# Mutants of a minibinder against the global nitrogen regulator

The target was the global nitrogen regulator of Synechococcus elongatus.

Target sequence: MLANENSLLTMFRELGSGKLPLQIEQFERGKTIFFPGDPAERVYLLVKGAVKLSRVYESGEEITVALLRENSVFGVLSLLTGQRSDRFYHAVAFTPVQLFSVPIEFMQKALIERPELANVMLQGLSSRILQTEMMIETLAHRDMGSRLVSFLLILCRDFGIPSPDGITIDLKLSHQAIAEAIGSTRVTVTRLLGDLRESKLIAIHKKRITVFNPVALSQQFS

Starting binder sequence: SEFDRKLRRAVREAEKRFNADEGITEEDKERVREALKDPGYEERLREVFRQAQLLGFNEEQIVETIKKEFREFLAQ

In silico complex, binder last:
């Protein structure tokens, strides 16, 4: 869990005050923030919206590895290694997004000068690692119904907001986007979501999924 | 135990929020309070809490999940 998400945004804004090289960037839904192979020159903070990170393979297959929520930091691999490298992931605006970005050299200096920033960034990275591990477990299921349920529960954790009926995943999710995340097809996802609706486990309104009882949903597979 | 302490804290907070929700009658509050004294219902809430922790839910999400259990109890 992120212990203090407001601290990270506040610290980035403090870094950006005055003459500091903080940039504000906006991307419409579906626009690429960076491609695999691009030079890794900036670190990003997701201020508003959601970002999809994916791997693109030589076959052309693209696998979703993360859906980043607000207050996530990304584009940090070069920062952690201390060596400049090319982007490993394709980063795409999954919703309309607003980002803060800073040159990686500036962030390296800031981390040395302000140890509290490093602690906040480590907390954000820990949350990212947890999502990655849960996605690995999701993809280990052979049954596509189990994959879908596992994925929806991850989204409840990371994008869920309380609603009168349960937890609403605060993302507009196309069936194709879900299929890409769990390695399925749009047709299969459509059928499986239909099954969950008929079982009174979820509702779908304007492409937003409400999970009525996450514990009950988790118990739909062994 | 640490698990029991966290469980009791989560249930207490969930009841507080449930009692403050619109449309919750004094009869509803009493039914939930009596259910919380029942060892069988306590065991159910313990299992719900354990499952929510395994899902990686934070404290806020766990409290809201328990609150949903109160509403489902009342609907029976």
């Amino acid at each position: 869990m992120l212990a203090n998400e407001n601290s990270l945004l506040t610290m980035f804004r403090e870094l950006g005050s005055g003459k500091l090289p903080l940039q504000i960037e906006q991307f419409e839904r579906g626009k690429t923030i960076f491609f695999p192979g691009d030079p890794a020159e900036r670190v990003y903070l997701l201020v508003k919206g959601a970002v999809k990170l994916s791997r693109v393979y030589e076959s052309g297959e693209e696998i979703t590895v993360a859906l980043l929520r607000e207050n996530s930091v990304f584009g940090v691999l070069s920062l952690l290694t201390g060596q400049r490298s090319d982007r490993f992931y394709h980063a795409v605006a999954f919703t309309p997004v607003q980002l803060f970005s800073v040159p990686i050299e500036f962030m390296q200096k800031a981390l040395i000068e302000r140890p509290e920033l490093a602690n906040v960034m480590l907390q954000g990275l820990s949350s990212r690692i947890l999502q990655t591990e849960m996605m690995i477990e999701t993809l280990a299921h052979r049954d596509m119904g189990s994959r879908l349920v596992s994925f929806l529960l991850i989204l409840c954790r990371d994008f869920g907001i309380p609603s009168p009926d349960g937890i609403t995943i605060d993302l507009k999710l196309s069936h194709q986007a879900i299929a890409e995340a769990i390695g399925s097809t749009r047709v299969t996802v459509t059928r499986l979501l239909g099954d969950l609706r008929e079982s009174k486990l979820i509702a779908i309104h304007k492409k937003r999924i409400t999970v009525f009882n996450p514990v009950a949903l988790s118990q739909q597979f062994s | 135990s640490e698990f029991d302490r966290k469980l009791r804290r989560a249930v207490r907070e969930a009841e507080k929020r449930f009692n403050a929700d619109e449309g919750i009658t004094e009869e509803d509050k009493e039914r939930v309070r009596e259910a919380l004294k029942d060892p069988g219902y306590e065991e159910r809430l313990r299992e719900v809490f354990r499952q929510a922790q395994l899902l990686g839910f934070n404290e806020e999400q766990i409290v809201e999940t328990i609150k949903k259990e109160f509403r489902e109890f009342l609907a029976q």

All structures and binding outcomes described here were predicted computationally, and none was measured.

## 1. L55T, Q61E and E64V

The first mutant combined L55T in binder helix 3 with Q61E and E64V in helix 4. The starting design, which served as the first reference, had no reliable placement on the target, so no contacts could be assigned to the old residues.

The mutant ranked lower, and its edits were dropped. It also lacked a dependable pose, leaving no contacts to explain the decline or to single out one edit.

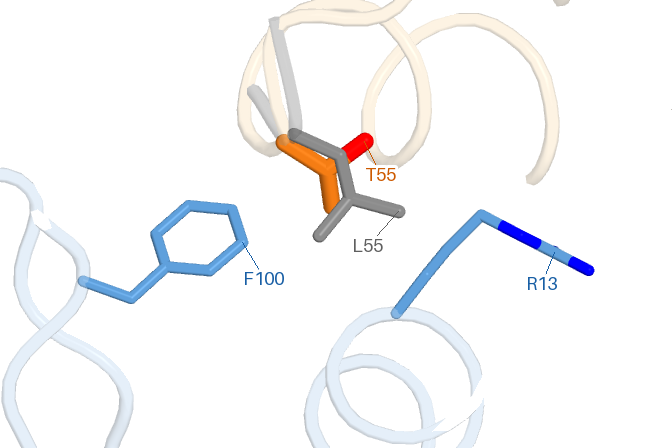
Binder edit L55T near target R13 and F100, with the old binder laid onto the new pose, the old side chain in gray, the new one in orange and target residues in blue. Here and below, any dashes link polar atoms that lie close in one sampled model; the description keeps to bonds found in a majority of the models.

## 2. K68Q

K68Q replaced a positively charged lysine in binder helix 4 with a neutral glutamine. With the reference still unplaced, the lysine had no known partners.

Predicted affinity was far higher, and this mutant became the reference. The binder now took up a defined position, with Q68 resting against target loop residues G166 and N213. Glutamine is shorter than lysine and can both donate and accept hydrogen bonds. It probably fitted against these loops without the cost of stripping water from a charged group.

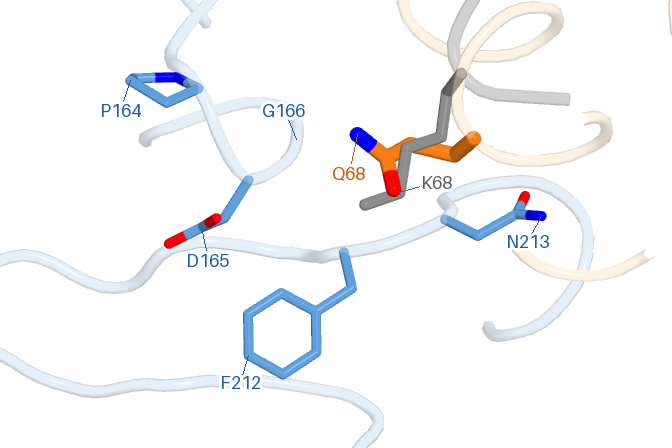
Binder edit K68Q with target P164, D165, G166, F212 and N213.

## 3. Q61N

Q61N shortened a side chain in binder helix 4 by one methylene while keeping its amide. Q61 had hydrogen-bonded to the backbone of target C156, R157 and G160 and lain against I167.

The two designs ranked about level, so the reference stood. N61 kept the bond to target G160 and the contact with I167, but no longer bonded to C156 or R157. Elsewhere, binder R44 and Q51 picked up target Q219, and binder L55 met V215, while binder F57 lost I167 and Q68 lost G166. Either the gains offset the losses, or the missing hydrogen bonds had contributed little.

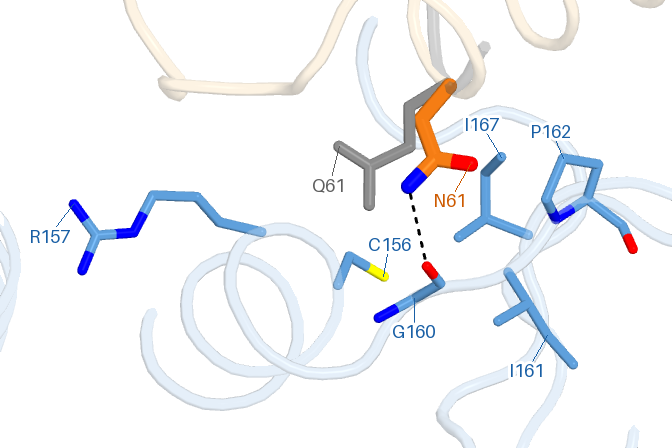
Binder edit Q61N among target C156, R157, G160, I161, P162 and I167.

## 4. G56Q

G56Q added a side chain in the loop between binder helices 3 and 4, where the glycine had only grazed target R157.

This mutant underperformed the reference in silico and was set aside. Q56 reached target L130, binder L55 gained contacts with P214 and S218, and binder Q61 leaned on R157. Farther along helix 4, however, T65, Q68 and E72 lost their packing against target V215, G166 and N213, respectively. Glycine allows backbone angles that strain other residues, so replacing it may have reshaped the turn and shifted the helix that followed.

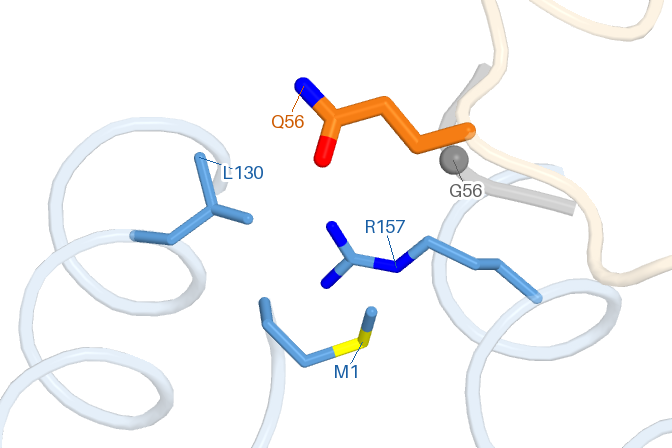
Binder edit G56Q with target M1, L130 and R157.

## 5. V48W

In binder helix 3, V48W exchanged a small branched side chain for the largest aromatic one. The valine had sat against target V215.

The mutant ranked far lower, and valine was retained. The binder could no longer be placed on the target with confidence, so W48 had no trustworthy contacts. A likely reason was crowding: a space suited to two valines meeting would not easily take an indole ring without pushing the helices apart.

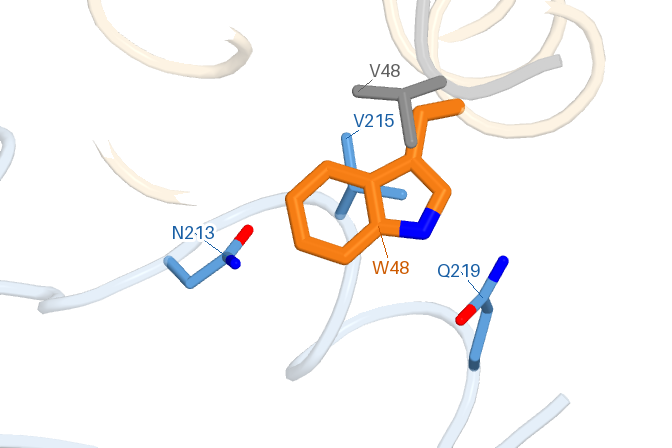
Binder edit V48W with target N213, V215 and Q219.

## 6. R71K

R71K kept a positive charge in binder helix 4 but traded the broad guanidinium group for a compact amine. The arginine had made no consistent contact with the target.

Predicted affinity rose slightly, and R71K joined K68Q in the reference. K71 donated a hydrogen bond to the backbone of target P164, in the loop that binder Q68 already touched. The slimmer lysine may have reached this backbone more easily, and a small gain was in keeping with a bond that had to compete with water.

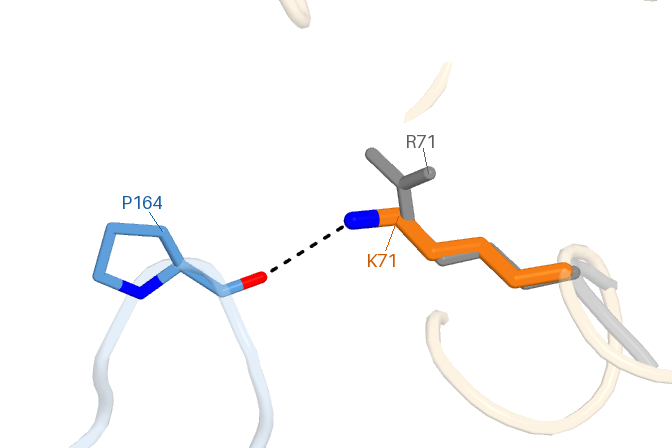
Binder edit R71K beside target P164.

## 7. V48Y, T65L and E69N

This mutant carried V48Y in binder helix 3, along with T65L and E69N in helix 4. V48 and T65 had both touched target V215, and E69 had hydrogen-bonded to target N213.

The combination ranked below the reference and was not kept. Y48 contacted target V215 and N213 and hydrogen-bonded to the latter, L65 lay against I167 and P214, and N69 had no stable partner. Binder Q68 gained a bond to the backbone of target S163, but binder L55 lost L153, F57 lost I167, and Q61 lost its bond to G160.

The larger residues at 48 and 65 may have wedged neighboring parts of the binder away from the target. That reading agreed with V48W, although the effects of the three edits could not be separated.

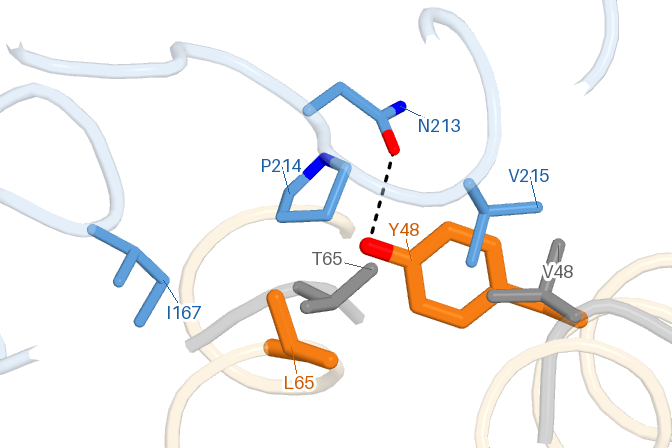
Binder edits T65L and V48Y with target I167, N213, P214 and V215.

## 8. F18L, D28E and E64A

F18L fell in binder helix 1, D28E in helix 2 and E64A in helix 4. Of the old residues, only E64 had steadily engaged the target, lying across P162, G166 and I167.

The mutant outperformed the reference in silico, and all three edits were carried forward. L18 and E28 stayed out of the interface, and A64 touched only target P162. Binder Q68 now hydrogen-bonded to the backbone of target D165 and F212 and also packed against F212.

Removing a carboxylate from a largely nonpolar patch plausibly let helix 4 settle closer, and alanine also favors helices. E64A was not tested alone, however, and the other edits could have acted through the binder's fold.

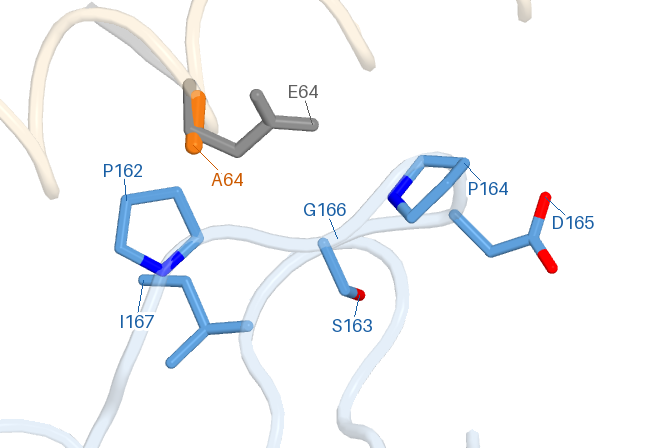
Binder edit E64A beside the target stretch from P162 to I167.

## 9. E72M

E72M put a flexible, nonpolar side chain near the end of binder helix 4. The glutamate had both touched and hydrogen-bonded to target N213.

Predicted affinity was essentially unchanged, and the reference kept E72. M72 still rested on N213, without the hydrogen bond. Binder Q68 lost its packing against target F212, and binder K71 lost a salt bridge that it made with target D165 in the reference. These interactions appeared to be dispensable, perhaps because exposed charged groups are nearly as well satisfied by water.

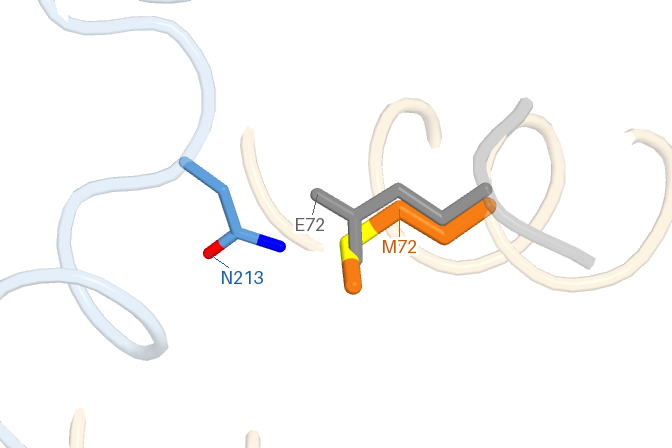
Binder edit E72M next to target N213.

## 10. E69Y

E69Y introduced an aromatic ring into binder helix 4, in place of a glutamate that had hydrogen-bonded to target N213.

The ranking hardly moved, and the edit was not adopted. Y69 packed against N213 instead of bonding to it. Binder Q61 gained packing with target R157, while binder V48 lost V215 and Q68 lost both its bond and its packing with D165. As at position 72, contact with N213 seemed able to stand in for a hydrogen bond to it.

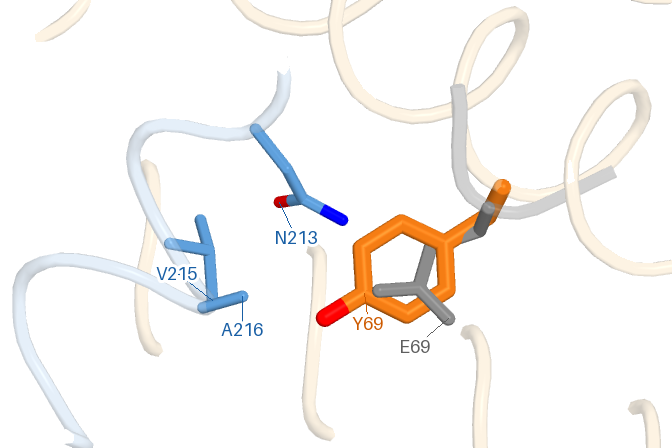
Binder edit E69Y with target N213, V215 and A216.

## 11. A52S, Q53K and L55R

A52S, Q53K and L55R all lay in binder helix 3. A52 had just brushed target V215, Q53 had no regular partner, and L55 had nestled against target L153 and S218.

In silico, the mutant performed on a par with the reference, which stayed in place. Neither S52 nor K53 held a target contact. R55 still touched L153 and formed a hydrogen bond to S218. Binder T65 moved from target V215 to P214, while binder Q51 lost V215 and A64 lost P162. Arginine's aliphatic stem probably substituted for leucine while its polar tip suited the serine, though opposing effects among the edits could not be excluded.

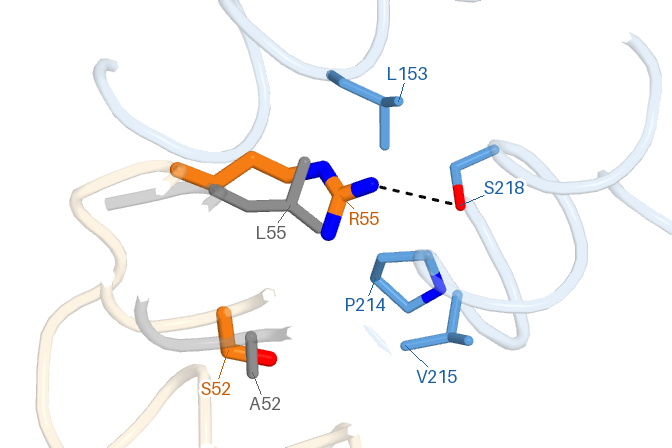
Binder edits L55R and A52S with target L153, P214, V215 and S218.

## 12. Q61M

Q61M replaced an amide in binder helix 4 with a nonpolar side chain of similar length. In the reference, Q61 bonded to the backbone of target C156, R157 and G160 and touched I167.

No clear change in predicted affinity followed, and glutamine was kept. M61 gave up the hydrogen bonds and lay against target G160, P162 and I167. Binder E60 gained P162 and T65 gained P214, whereas A64 lost P162 and K71 lost its salt bridge to target D165. Together with Q61N, this suggested that the backbone bonds were replaceable. Glutamine, asparagine and methionine all shared the contact with I167.

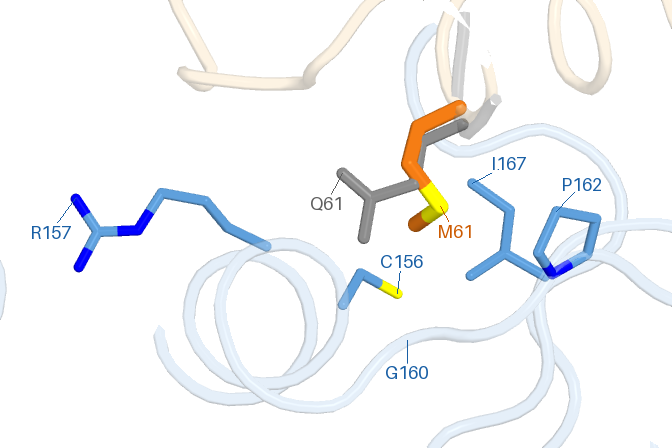
Binder edit Q61M among target C156, R157, G160, P162 and I167.

## 13. T65A

T65A trimmed the hydroxyl and methyl groups from a residue in binder helix 4 that had leaned on target V215.

The mutant ranked alongside the reference and did not replace it. A65 made only glancing contact with V215, binder L55 lost target L153, and binder Q68 lost its bond and packing with D165. The threonine's contact was probably worth little, or alanine's stronger preference for helices made up for it.

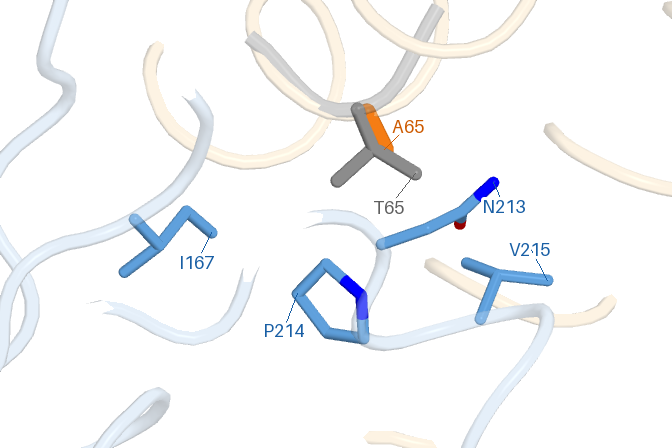
Binder edit T65A with target I167, N213, P214 and V215.

## 14. F57W

F57W enlarged an aromatic residue in the loop between binder helices 3 and 4. The phenylalanine had sat among target C156, R157, I167 and P214.

Predicted affinity was far lower, and the edit was discarded. No dependable pose remained from which to read the contacts of W57. The surrounding target residues likely formed a pocket sized for a phenyl ring, with too little room for an indole or no partner for its NH group.

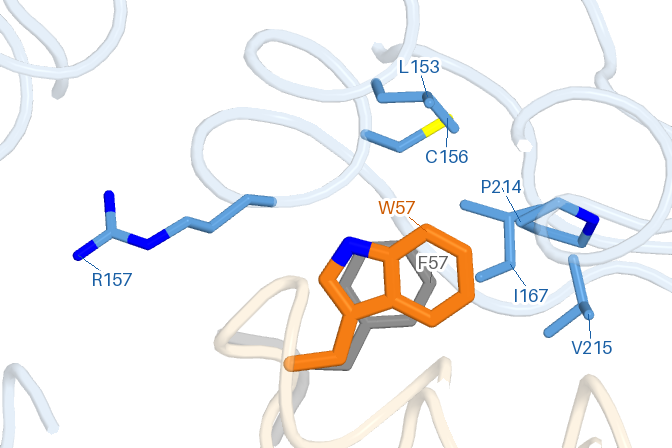
Binder edit F57W with target L153, C156, R157, I167, P214 and V215.

## The top-ranked design and what the predictions favored

Mutant 8 was the best design overall, carrying F18L, D28E, E64A, K68Q and R71K. It ranked far higher than the start, and its interface was predicted with moderate confidence.

Final binder sequence: SEFDRKLRRAVREAEKRLNADEGITEEEKERVREALKDPGYEERLREVFRQAQLLGFNEEQIVATIKQEFKEFLAQ

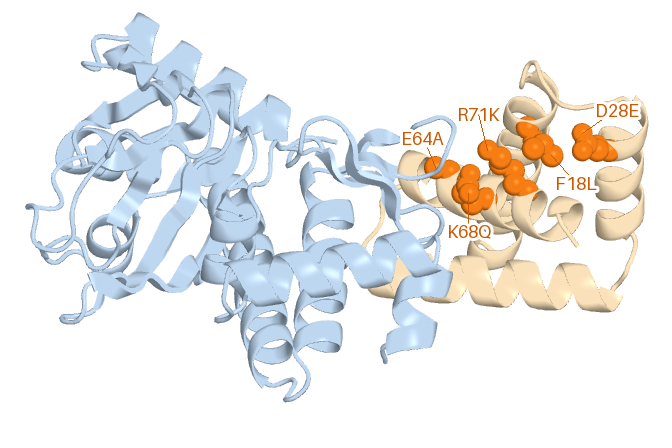
The whole final complex, with the target in pale blue, the binder in pale orange and the side chains that differ from the start as orange spheres.

The predictions favored a binder that laid helix 3, helix 4 and their connecting loop across target segments L153 to I167 and F212 to S218. Glutamine at binder position 68 gave the largest gain, and in the final model its neutral amide bridged the backbones of two target loops. Lysine at 71 added a little beside target P164. Alanine at 64, facing target P162, was favored only as part of a combined edit.

Several binder positions were permissive. Position 61 accepted glutamine, asparagine or methionine against target I167, and 65 accepted threonine or alanine. Tyrosine at 69 or methionine at 72 could replace glutamate against target N213, and arginine could replace leucine at 55 alongside other edits.

The predictions were strictest about size. They favored phenylalanine at binder position 57 among target C156, R157, I167 and P214, a small nonpolar residue such as valine at 48 against target V215, and glycine at 56 in the turn. They disfavored lysine at 68, glutamine at 56, and the bulk of tryptophan at either 48 or 57.